Client: Which surface does this antibody Fv cover on its target, a CBS domain-containing protein?

Target sequence: MNSVNQIMSKNVACVSSSQSIQEAAQLMSQHNVGSIPVVDNSQMKGIITDRDITLRTTAEGRESNTKVSDVMTSHVVSGSPDMSYEEASQMMAQNQIRRLPIVENGQLAGMVALGDLSVNQLSNDSAGSALSNISDQHK

Starting design: VH: QVQLVQSGAEVKKPGASVKVSCKAFGYNFEDYAIHWVRQAPGQGLEWVGWIDPLNGKTNYAQKFQGRVTMTRDTSISTAYMELSRLRSDDTAVYYCAREHRFQLYFDIWGQGTMVTVSS VL: DIQMTQSPSSVSASVGDRVTIACRASESVGYQLNWYQQRPGKAPQLLIYAAKRLQSGVPSRFSGSGSGTDFTLTINSLQPEDFATYYCQQYTPTSYTFGGGTKLEIK

Here is the predicted structure of the unmutated complex.
Amino acid sequence: MNSVNQIMSKNVACVSSSQSIQEAAQLMSQHNVGSIPVVDNSQMKGIITDRDITLRTTAEGRESNTKVSDVMTSHVVSGSPDMSYEEASQMMAQNQIRRLPIVENGQLAGMVALGDLSVNQLSNDSAGSALSNISDQHK
Amino acid sequence: QVQLVQSGAEVKKPGASVKVSCKAFGYNFEDYAIHWVRQAPGQGLEWVGWIDPLNGKTNYAQKFQGRVTMTRDTSISTAYMELSRLRSDDTAVYYCAREHRFQLYFDIWGQGTMVTVSS
Amino acid sequence: DIQMTQSPSSVSASVGDRVTIACRASESVGYQLNWYQQRPGKAPQLLIYAAKRLQSGVPSRFSGSGSGTDFTLTINSLQPEDFATYYCQQYTPTSYTFGGGTKLEIK
Repeated sequence: MNSVNQIMSKNVACVSSSQSIQEAAQLMSQHNVGSIPVVDNSQMKGIITDRDITLRTTAEGRESNTKVSDVMTSHVVSGSPDMSYEEASQMMAQNQIRRLPIVENGQLAGMVALGDLSVNQLSNDSAGSALSNISDQHK
Repeated sequence: QVQLVQSGAEVKKPGASVKVSCKAFGYNFEDYAIHWVRQAPGQGLEWVGWIDPLNGKTNYAQKFQGRVTMTRDTSISTAYMELSRLRSDDTAVYYCAREHRFQLYFDIWGQGTMVTVSS
Repeated sequence: DIQMTQSPSSVSASVGDRVTIACRASESVGYQLNWYQQRPGKAPQLLIYAAKRLQSGVPSRFSGSGSGTDFTLTINSLQPEDFATYYCQQYTPTSYTFGGGTKLEIK
């Protein structure tokens, strides 16, 4: 039985809740990702996305030095290290996300990307559904 | 100990408003969403909405949109739910509940607040 | 919103029986389904999260199964303290929906 612990990325770029959305956007650009975990004192606090930043700056007129905590998504969908590939694929599909934070004892243990699940061929239908749902979200 | 303590029972007339409080103890109030769930006498559970105490973001069930307002005061670790234009079918026990940060289930519940709406 | 249908609405069973409660979603919820127990006069308490994962301190006679639209809570070897109402609950960031509940009465 394959768990996400076997394939998750453990070297994960993070920001603190008190850092700026400019710093978060810079990490997104540097790592070519649309989301960055927010971690304070080893504790997972939330996720900040490029959509969060866009909505807060463009739609609401907030400055680039706005704190991550003010715009982040603290209502976090996450997995555990013992989660199966299929469970992870289904969770990403249902929540329209491409990257799933893996949390253990309140701490960020790693990240699972949808592409990692497709390469391992455990949930082809679930991975296909997640990719389709993510495409619809960005339309 | 981790707990949520709610304000006492209320009796209201139709058309009035009610504001129920929910005070958090034993954990960092800003770290967990607070949900409100109601239960009419002899009936099932009905989700009302949530508030994120960190930034004040809210989300309300469609049925309550326009009649409910959720707020918080982080200095006293307290969440509030105000329901306006009360009707007799708003008679229920109103629970506050803390959502687990990562698995999105309600792990700590308040004792409930009975709100009675009668003419 | 996603509709959650529970069946049966009530059930009577004897101590030691195996009881099964069903929950159906109007559209797929994946594994995002929780089960709560509510004893008379008390707030609900979590039993099962993520469709099948037992909350800490919940007896192993409780189990959950299913995914997508069809879910089951099973109580093996029913005990007198299991008299309660059971609710399933699905969630998305914008919608949390409970089933109508199943009242379990011990014969």

Consultant: The heavy chain covers Met44, Lys45, Val103 and the loop from Ser74 to Ser78, where heavy Glu99 and light Tyr96 both hydrogen-bond to His75. The light chain also reaches Asp82 and a helix bearing Glu87, Gln90, Gln94 and Asn95. All structures and outcomes here are computed, with nothing measured.

Binder residues are marked heavy or light, and the rest are the target's. Numbering runs sequentially along each chain. Each step is compared with the template, the best design so far.

Client: If heavy D52W + light V29D were the only difference from the template, would binding remain the same?

Consultant: No, predicted binding would fall sharply. Heavy Asp52 hydrogen-bonds to Ser74, while light Val29 only grazes Gln94. The variant cannot be placed reliably, so its contacts are unknown, but a bulky tryptophan may fit poorly at that small polar contact.

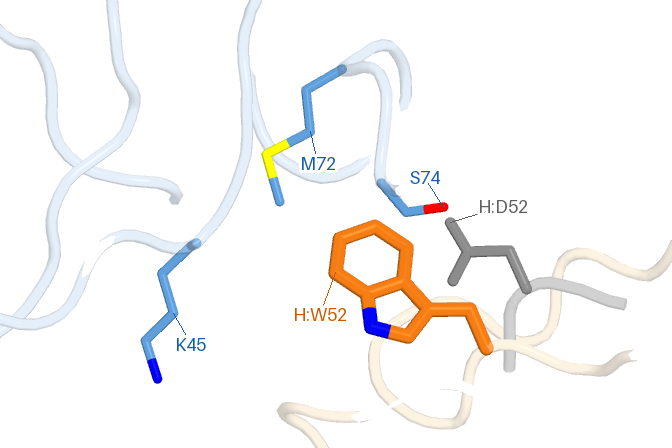
Heavy D52W with target Lys45, Met72 and Ser74, showing the old side chain in gray, the new in orange and target residues in blue. Each close-up shows one of several predicted models, with close polar atoms joined by dashes; a bond that most other predictions lack is treated as absent in the text.

Client: If the binder carried heavy R101N + heavy F102L, would binding get stronger?

Consultant: No, it is predicted to weaken greatly. Heavy Arg101 hydrogen-bonds to the backbone of Met44 and Lys45, and heavy Phe102 rests against Met44, Ser78 and Val103. No dependable complex emerges, and neither replacement can be blamed alone.

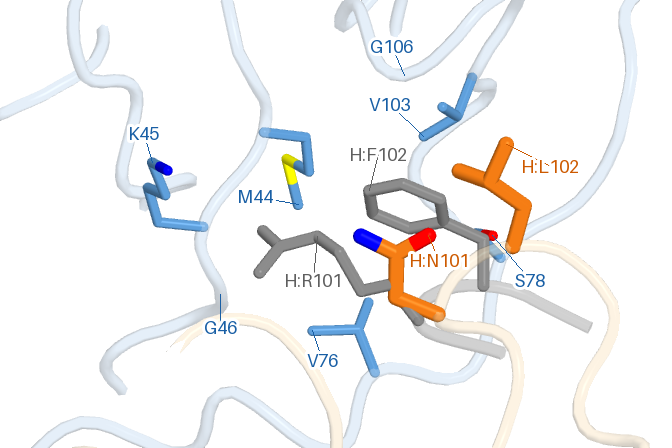
Heavy R101N + heavy F102L with target Met44, Lys45, Ser78 and Val103.

Client: Does light S28Y + light V29S + light Y96L make the binder stick better?

Consultant: No, modelled binding is much worse, and the binder's position becomes uncertain. Light Ser28 and light Val29 merely brush Gln94, whereas light Tyr96 packs against His75 and hydrogen-bonds to it. Losing that aromatic ring is one plausible cause.

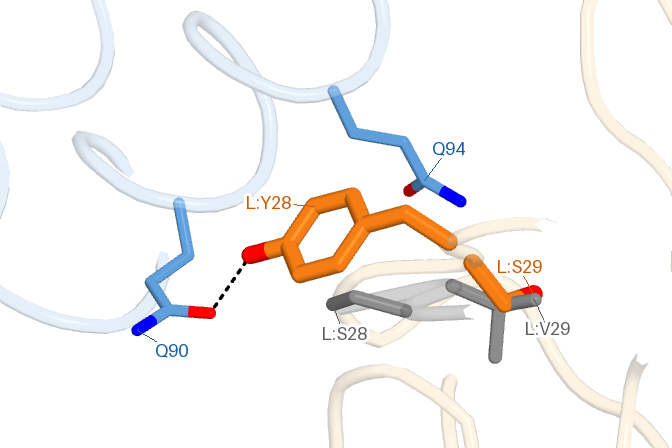
Light S28Y + light V29S with target Gln90 and Gln94.

Client: In the model, does heavy R101K + light Y31F tighten or loosen the complex?

Consultant: Neither; predicted binding is about the same, so the template stays. Heavy Lys101 keeps the positive charge and the Lys45 contacts, bonding to the backbone of Ser74 instead of Met44. Light Phe31, lacking the hydroxyl, stays on Glu87 and trades Gln90 for the nonpolar Met83 and Met91.

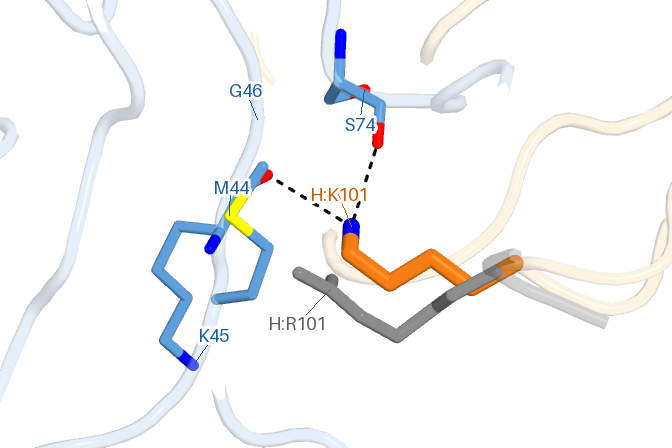
Heavy R101K with target Met44, Lys45 and Ser74.

Client: Evaluate heavy E30A + light Y31F: better binder, worse binder, or equivalent?

Consultant: A far worse binder in the prediction, with no trustworthy placement. Heavy Glu30 has no stable target contact, and light Y31F, at Glu87 and Gln90, is tolerated in the previous step's combination. The contacts do not explain this loss.

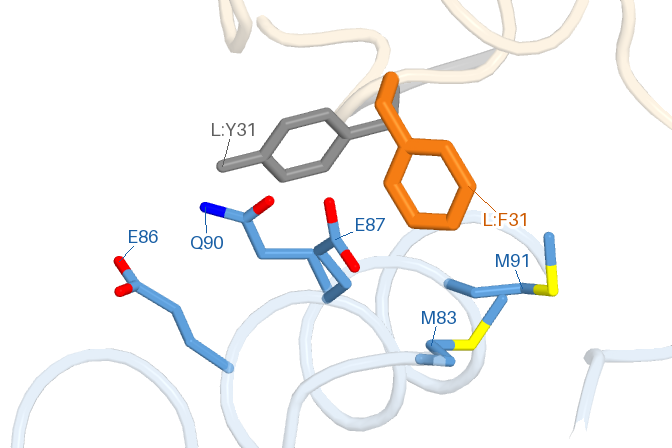
Light Y31F with target Met83, Glu87, Gln90 and Met91.

Client: With only heavy R101Q + light V29I + light Y31F changed, would binding stay the same?

Consultant: No, it is expected to drop steeply. The replacements remove a charge beside Met44 and Lys45, add bulk near Gln94 and delete a hydroxyl near Glu87. The resulting complex is too uncertain to show which matters.

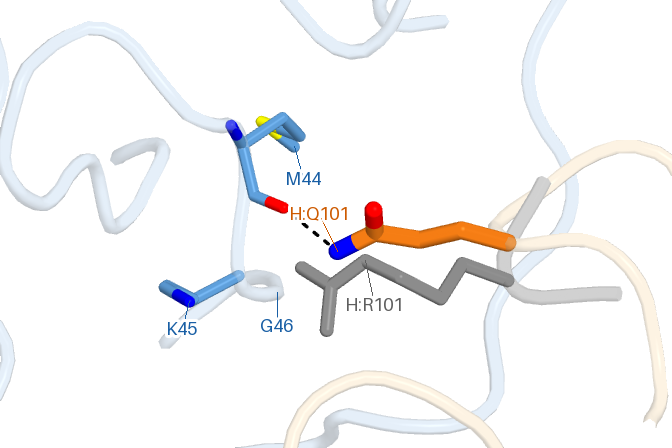
Heavy R101Q with target Met44, Lys45 and Gly46.

Client: Would carrying heavy F102S + heavy L104M + light V29A strengthen binding?

Consultant: Yes, predicted binding gets stronger, and all three enter the template. Heavy Ser102 gives up the ring's packing against Met44 and Ser78, but still touches Val103 and bonds through its backbone to Ser78. Heavy Met104, longer and more flexible than leucine, reaches His75 as well as Val77.

Light Ala29 still only grazes Gln94, but neighboring light Ser28 gains hydrogen bonds to it. Smaller side chains may let the loops settle, although bonds from heavy Arg101 to Met44 and light Tyr96 to His75 disappear. No single replacement can take the credit.

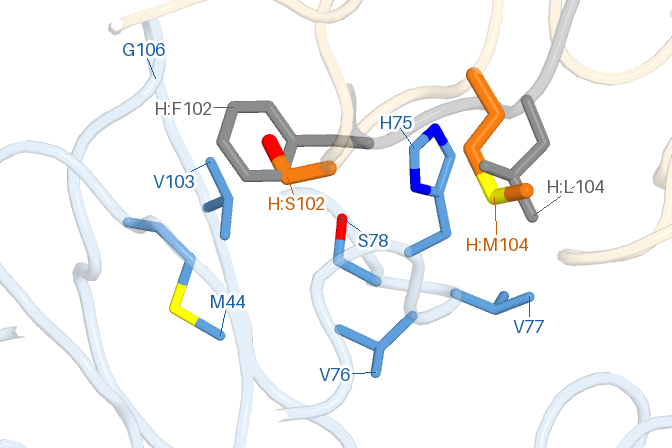
Heavy F102S + heavy L104M with target Met44, His75, Val77, Ser78 and Val103.

Client: Does heavy N55T + heavy S102F + light A29I improve the binder's hold?

Consultant: No, it makes predicted binding much worse. Heavy Thr55 loses asparagine's hydrogen bond to the Ser69 backbone and only skims Met72. Heavy Phe102 adds packing against Met44 and Gly106. Light Ile29 gains nothing at Gln94, and light Ser28 loses a bond there. The added nonpolar contact may not repay the lost polar ones.

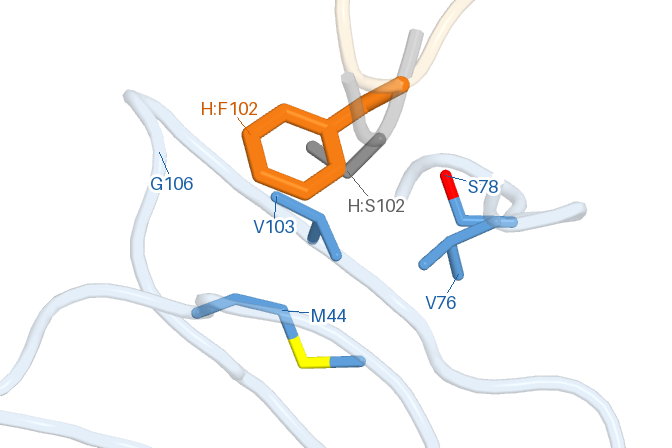
Heavy S102F with target Met44, Ser78, Val103 and Gly106.

Client: Does heavy H100R + light T92S tighten or loosen the modelled complex?

Consultant: Neither; computed binding hardly moves, and the template stays. Heavy Arg100 lies against Gly106 as histidine does, but bonds to the backbone of Asn105 instead of Gly106, apparently an even trade. Light position 92 makes no lasting target contact either way.

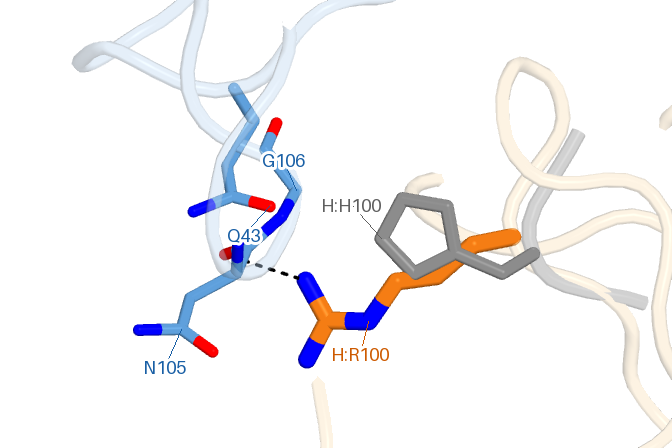
Heavy H100R with target Gln43, Asn105 and Gly106.

Client: Is heavy E30F + heavy R101D + light R53H better, worse, or equivalent?

Consultant: Far worse by prediction, with no reliable arrangement of the complex. Light Arg53 forms salt bridges with Asp82 and Glu87, which a shorter, mostly neutral histidine would probably lose. Both heavy replacements alter charge beside Lys45 and could also contribute.

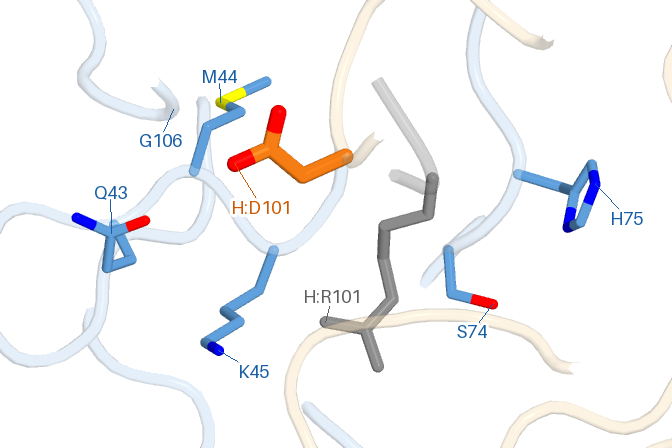
Heavy R101D with target Met44, Lys45, Ser74 and His75.

Client: If heavy D52Y + light G30L were the only difference, would binding hold steady?

Consultant: No, modelled binding would decrease greatly, leaving the placement unresolved. Heavy Asp52 bonds to Ser74, and the backbone of light Gly30 bonds to Gln94. An aromatic ring may again disrupt the first contact, or leucine may restrict a loop shape that glycine allows.

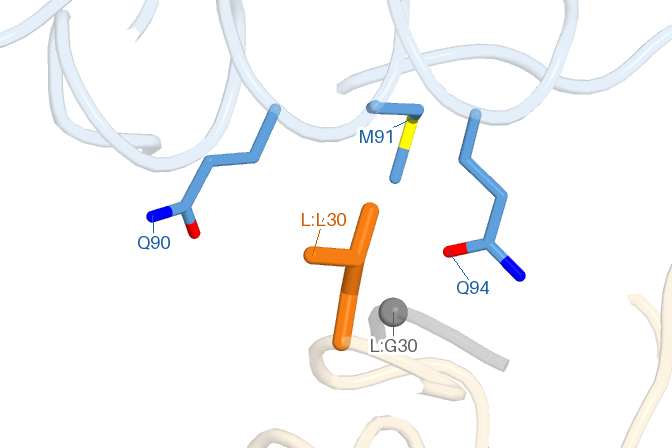
Light G30L with target Gln90, Met91 and Gln94.

Client: If the binder carried heavy A33F + heavy H100R + heavy R101N, would it bind more strongly?

Consultant: Yes, it is predicted to, and this becomes the template. Heavy Ala33 scarcely reaches His75, whereas phenylalanine lies against both Ser74 and His75, perhaps filling a gap. Heavy Arg100 shifts its bond to the Asn105 backbone and packs there too. Heavy Asn101 keeps arginine's packing against Lys45, adding Met44 and a bond to the Lys45 backbone. Nearby, heavy Trp50 gains a hydrogen bond to His75, and heavy Asn55 one to Ser74.

Heavy R101N also appears in an earlier losing pair, so its context seems to matter.

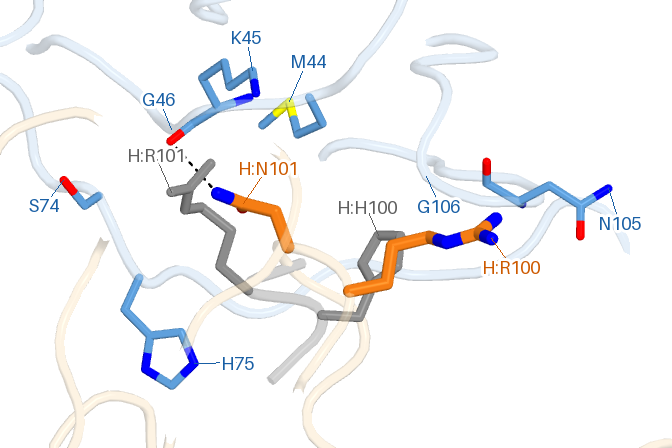
Heavy H100R + heavy R101N with target Met44, Lys45, Asn105 and Gly106.

Client: Does heavy S102F + light A29I help this template stick?

Consultant: No, expected binding is far worse. Heavy Phe102 touches Met44, Lys45, Gly46 and His75, but forfeits serine's hydrogen bond to the Val76 backbone, while heavy Trp50 loses its bond to His75. Light Ile29 remains marginal at Gln94. The ring may displace its neighbors, though both steps restoring it include light A29I, so the two cannot be separated.

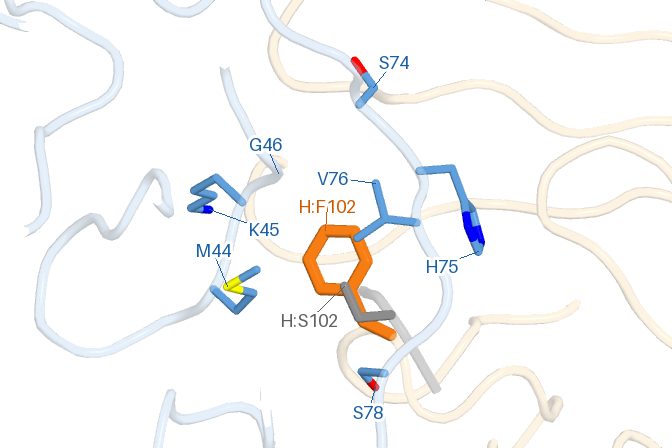
Heavy S102F with target Met44, Lys45, His75, Val76 and Ser78.

Client: In the model, is the complex tighter or looser with heavy L54I + heavy S102T + light Y91D?

Consultant: The modelled complex is looser. Heavy Ile54 loses most of leucine's contact with Lys45. Heavy Thr102 packs against Met44, Val76 and Val103 but drops serine's bond to Val76. Light Asp91 loses tyrosine's faint contact with Val77. Branching close to the backbone in the heavy replacements, or the new light-chain charge, may be responsible.

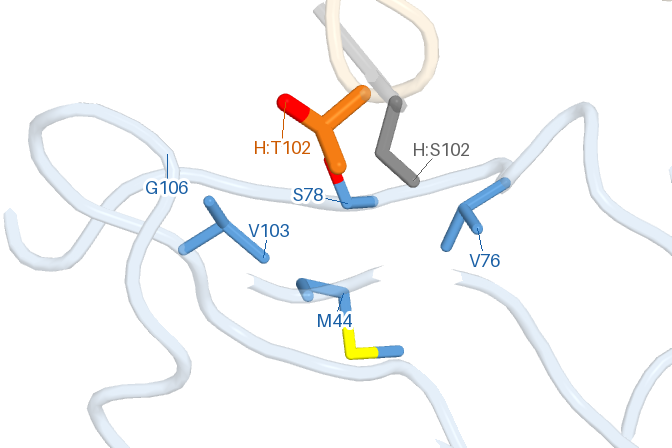
Heavy S102T with target Met44, Val76, Ser78 and Val103.

Client: Evaluate heavy K57T + heavy Q103E: better, worse, or equivalent?

Consultant: A better predicted binder, and both replacements join the template. Heavy Lys57 bonds to the backbone of Asp70 and Met72 but sits near the likewise positive Arg56. Threonine gives up those bonds and just brushes Ser74, so relief from repulsion may outweigh the lost contacts. Heavy Glu103, like glutamine, hardly meets Gly106, though its charge could matter too. Heavy Ser102 gains another hydrogen bond to Ser78.

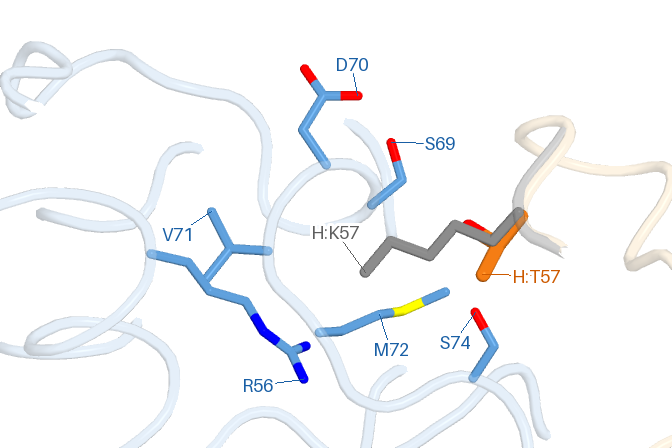
Heavy K57T with target Arg56, Asp70, Met72 and Ser74.

Client: If heavy F33Y + heavy E103Q + heavy M104L were the only difference, would binding remain the same?

Consultant: No, predicted binding would decrease sharply. Heavy Tyr33 keeps the ring's packing and adds bonds to the backbone of Lys45 and Ser74. However, heavy Leu104 loses methionine's contact with Val76, and heavy Gln103 sheds the charge and only grazes Ser78. Heavy Leu54 stops packing against Lys45, and heavy Arg100 loses its Asn105 bond and Gly106 packing. The new bonds may come at the expense of the surrounding fit.

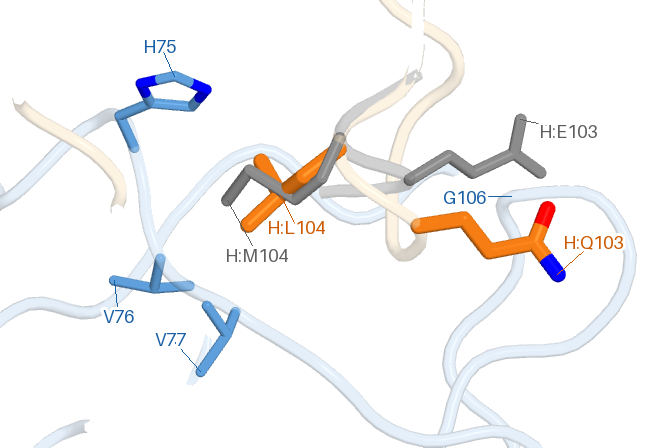
Heavy E103Q + heavy M104L with target His75, Val76, Val77 and Gly106.

Client: Which design comes out best overall?

Consultant: The one carrying heavy A33F + K57T + H100R + R101N + F102S + Q103E + L104M and light V29A. It is predicted to bind far better than the start, with a confidently modelled interface.

Final design: VH: QVQLVQSGAEVKKPGASVKVSCKAFGYNFEDYFIHWVRQAPGQGLEWVGWIDPLNGTTNYAQKFQGRVTMTRDTSISTAYMELSRLRSDDTAVYYCARERNSEMYFDIWGQGTMVTVSS VL: DIQMTQSPSSVSASVGDRVTIACRASESAGYQLNWYQQRPGKAPQLLIYAAKRLQSGVPSRFSGSGSGTDFTLTINSLQPEDFATYYCQQYTPTSYTFGGGTKLEIK

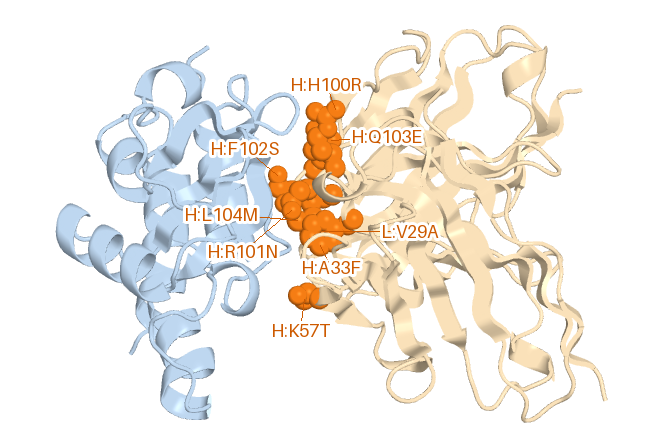
The whole final complex, with the target pale blue, the binder pale orange and side chains that differ from the start as orange spheres.

Client: What does this target want from a binder?

Consultant: The predictions favor surrounding Ser74 and His75 with aromatic rings, from heavy Phe33, heavy Trp50 and light Tyr96, and with polar partners, from heavy Asp52, heavy Asn55 and heavy Glu99. Further along that loop, they favor flexible heavy Met104 against His75 to Val77 and small heavy Ser102 bonding to Ser78.

Lys45 takes a salt bridge from heavy Asp31, packing from heavy Leu54 and a bond to its backbone from heavy Asn101, while heavy Arg100 covers Asn105 and Gly106. Positive light Lys52 and light Arg53 meet the acidic patch of Asp82 and Glu87. Along the helix, light Tyr31 supplies a ring, light Ser28 and light Gly30 bond to Gln94, and light Gln32 bonds to Asn95.

The predictions disfavor designs with aromatics at heavy 52, larger residues at heavy 102 or light 29 and 30, or the loss of light Arg53 or light Tyr96. They also lean against a positive charge facing Arg56. Since every step combines replacements, these preferences are inferences, and extra contacts alone do not ensure better predicted binding.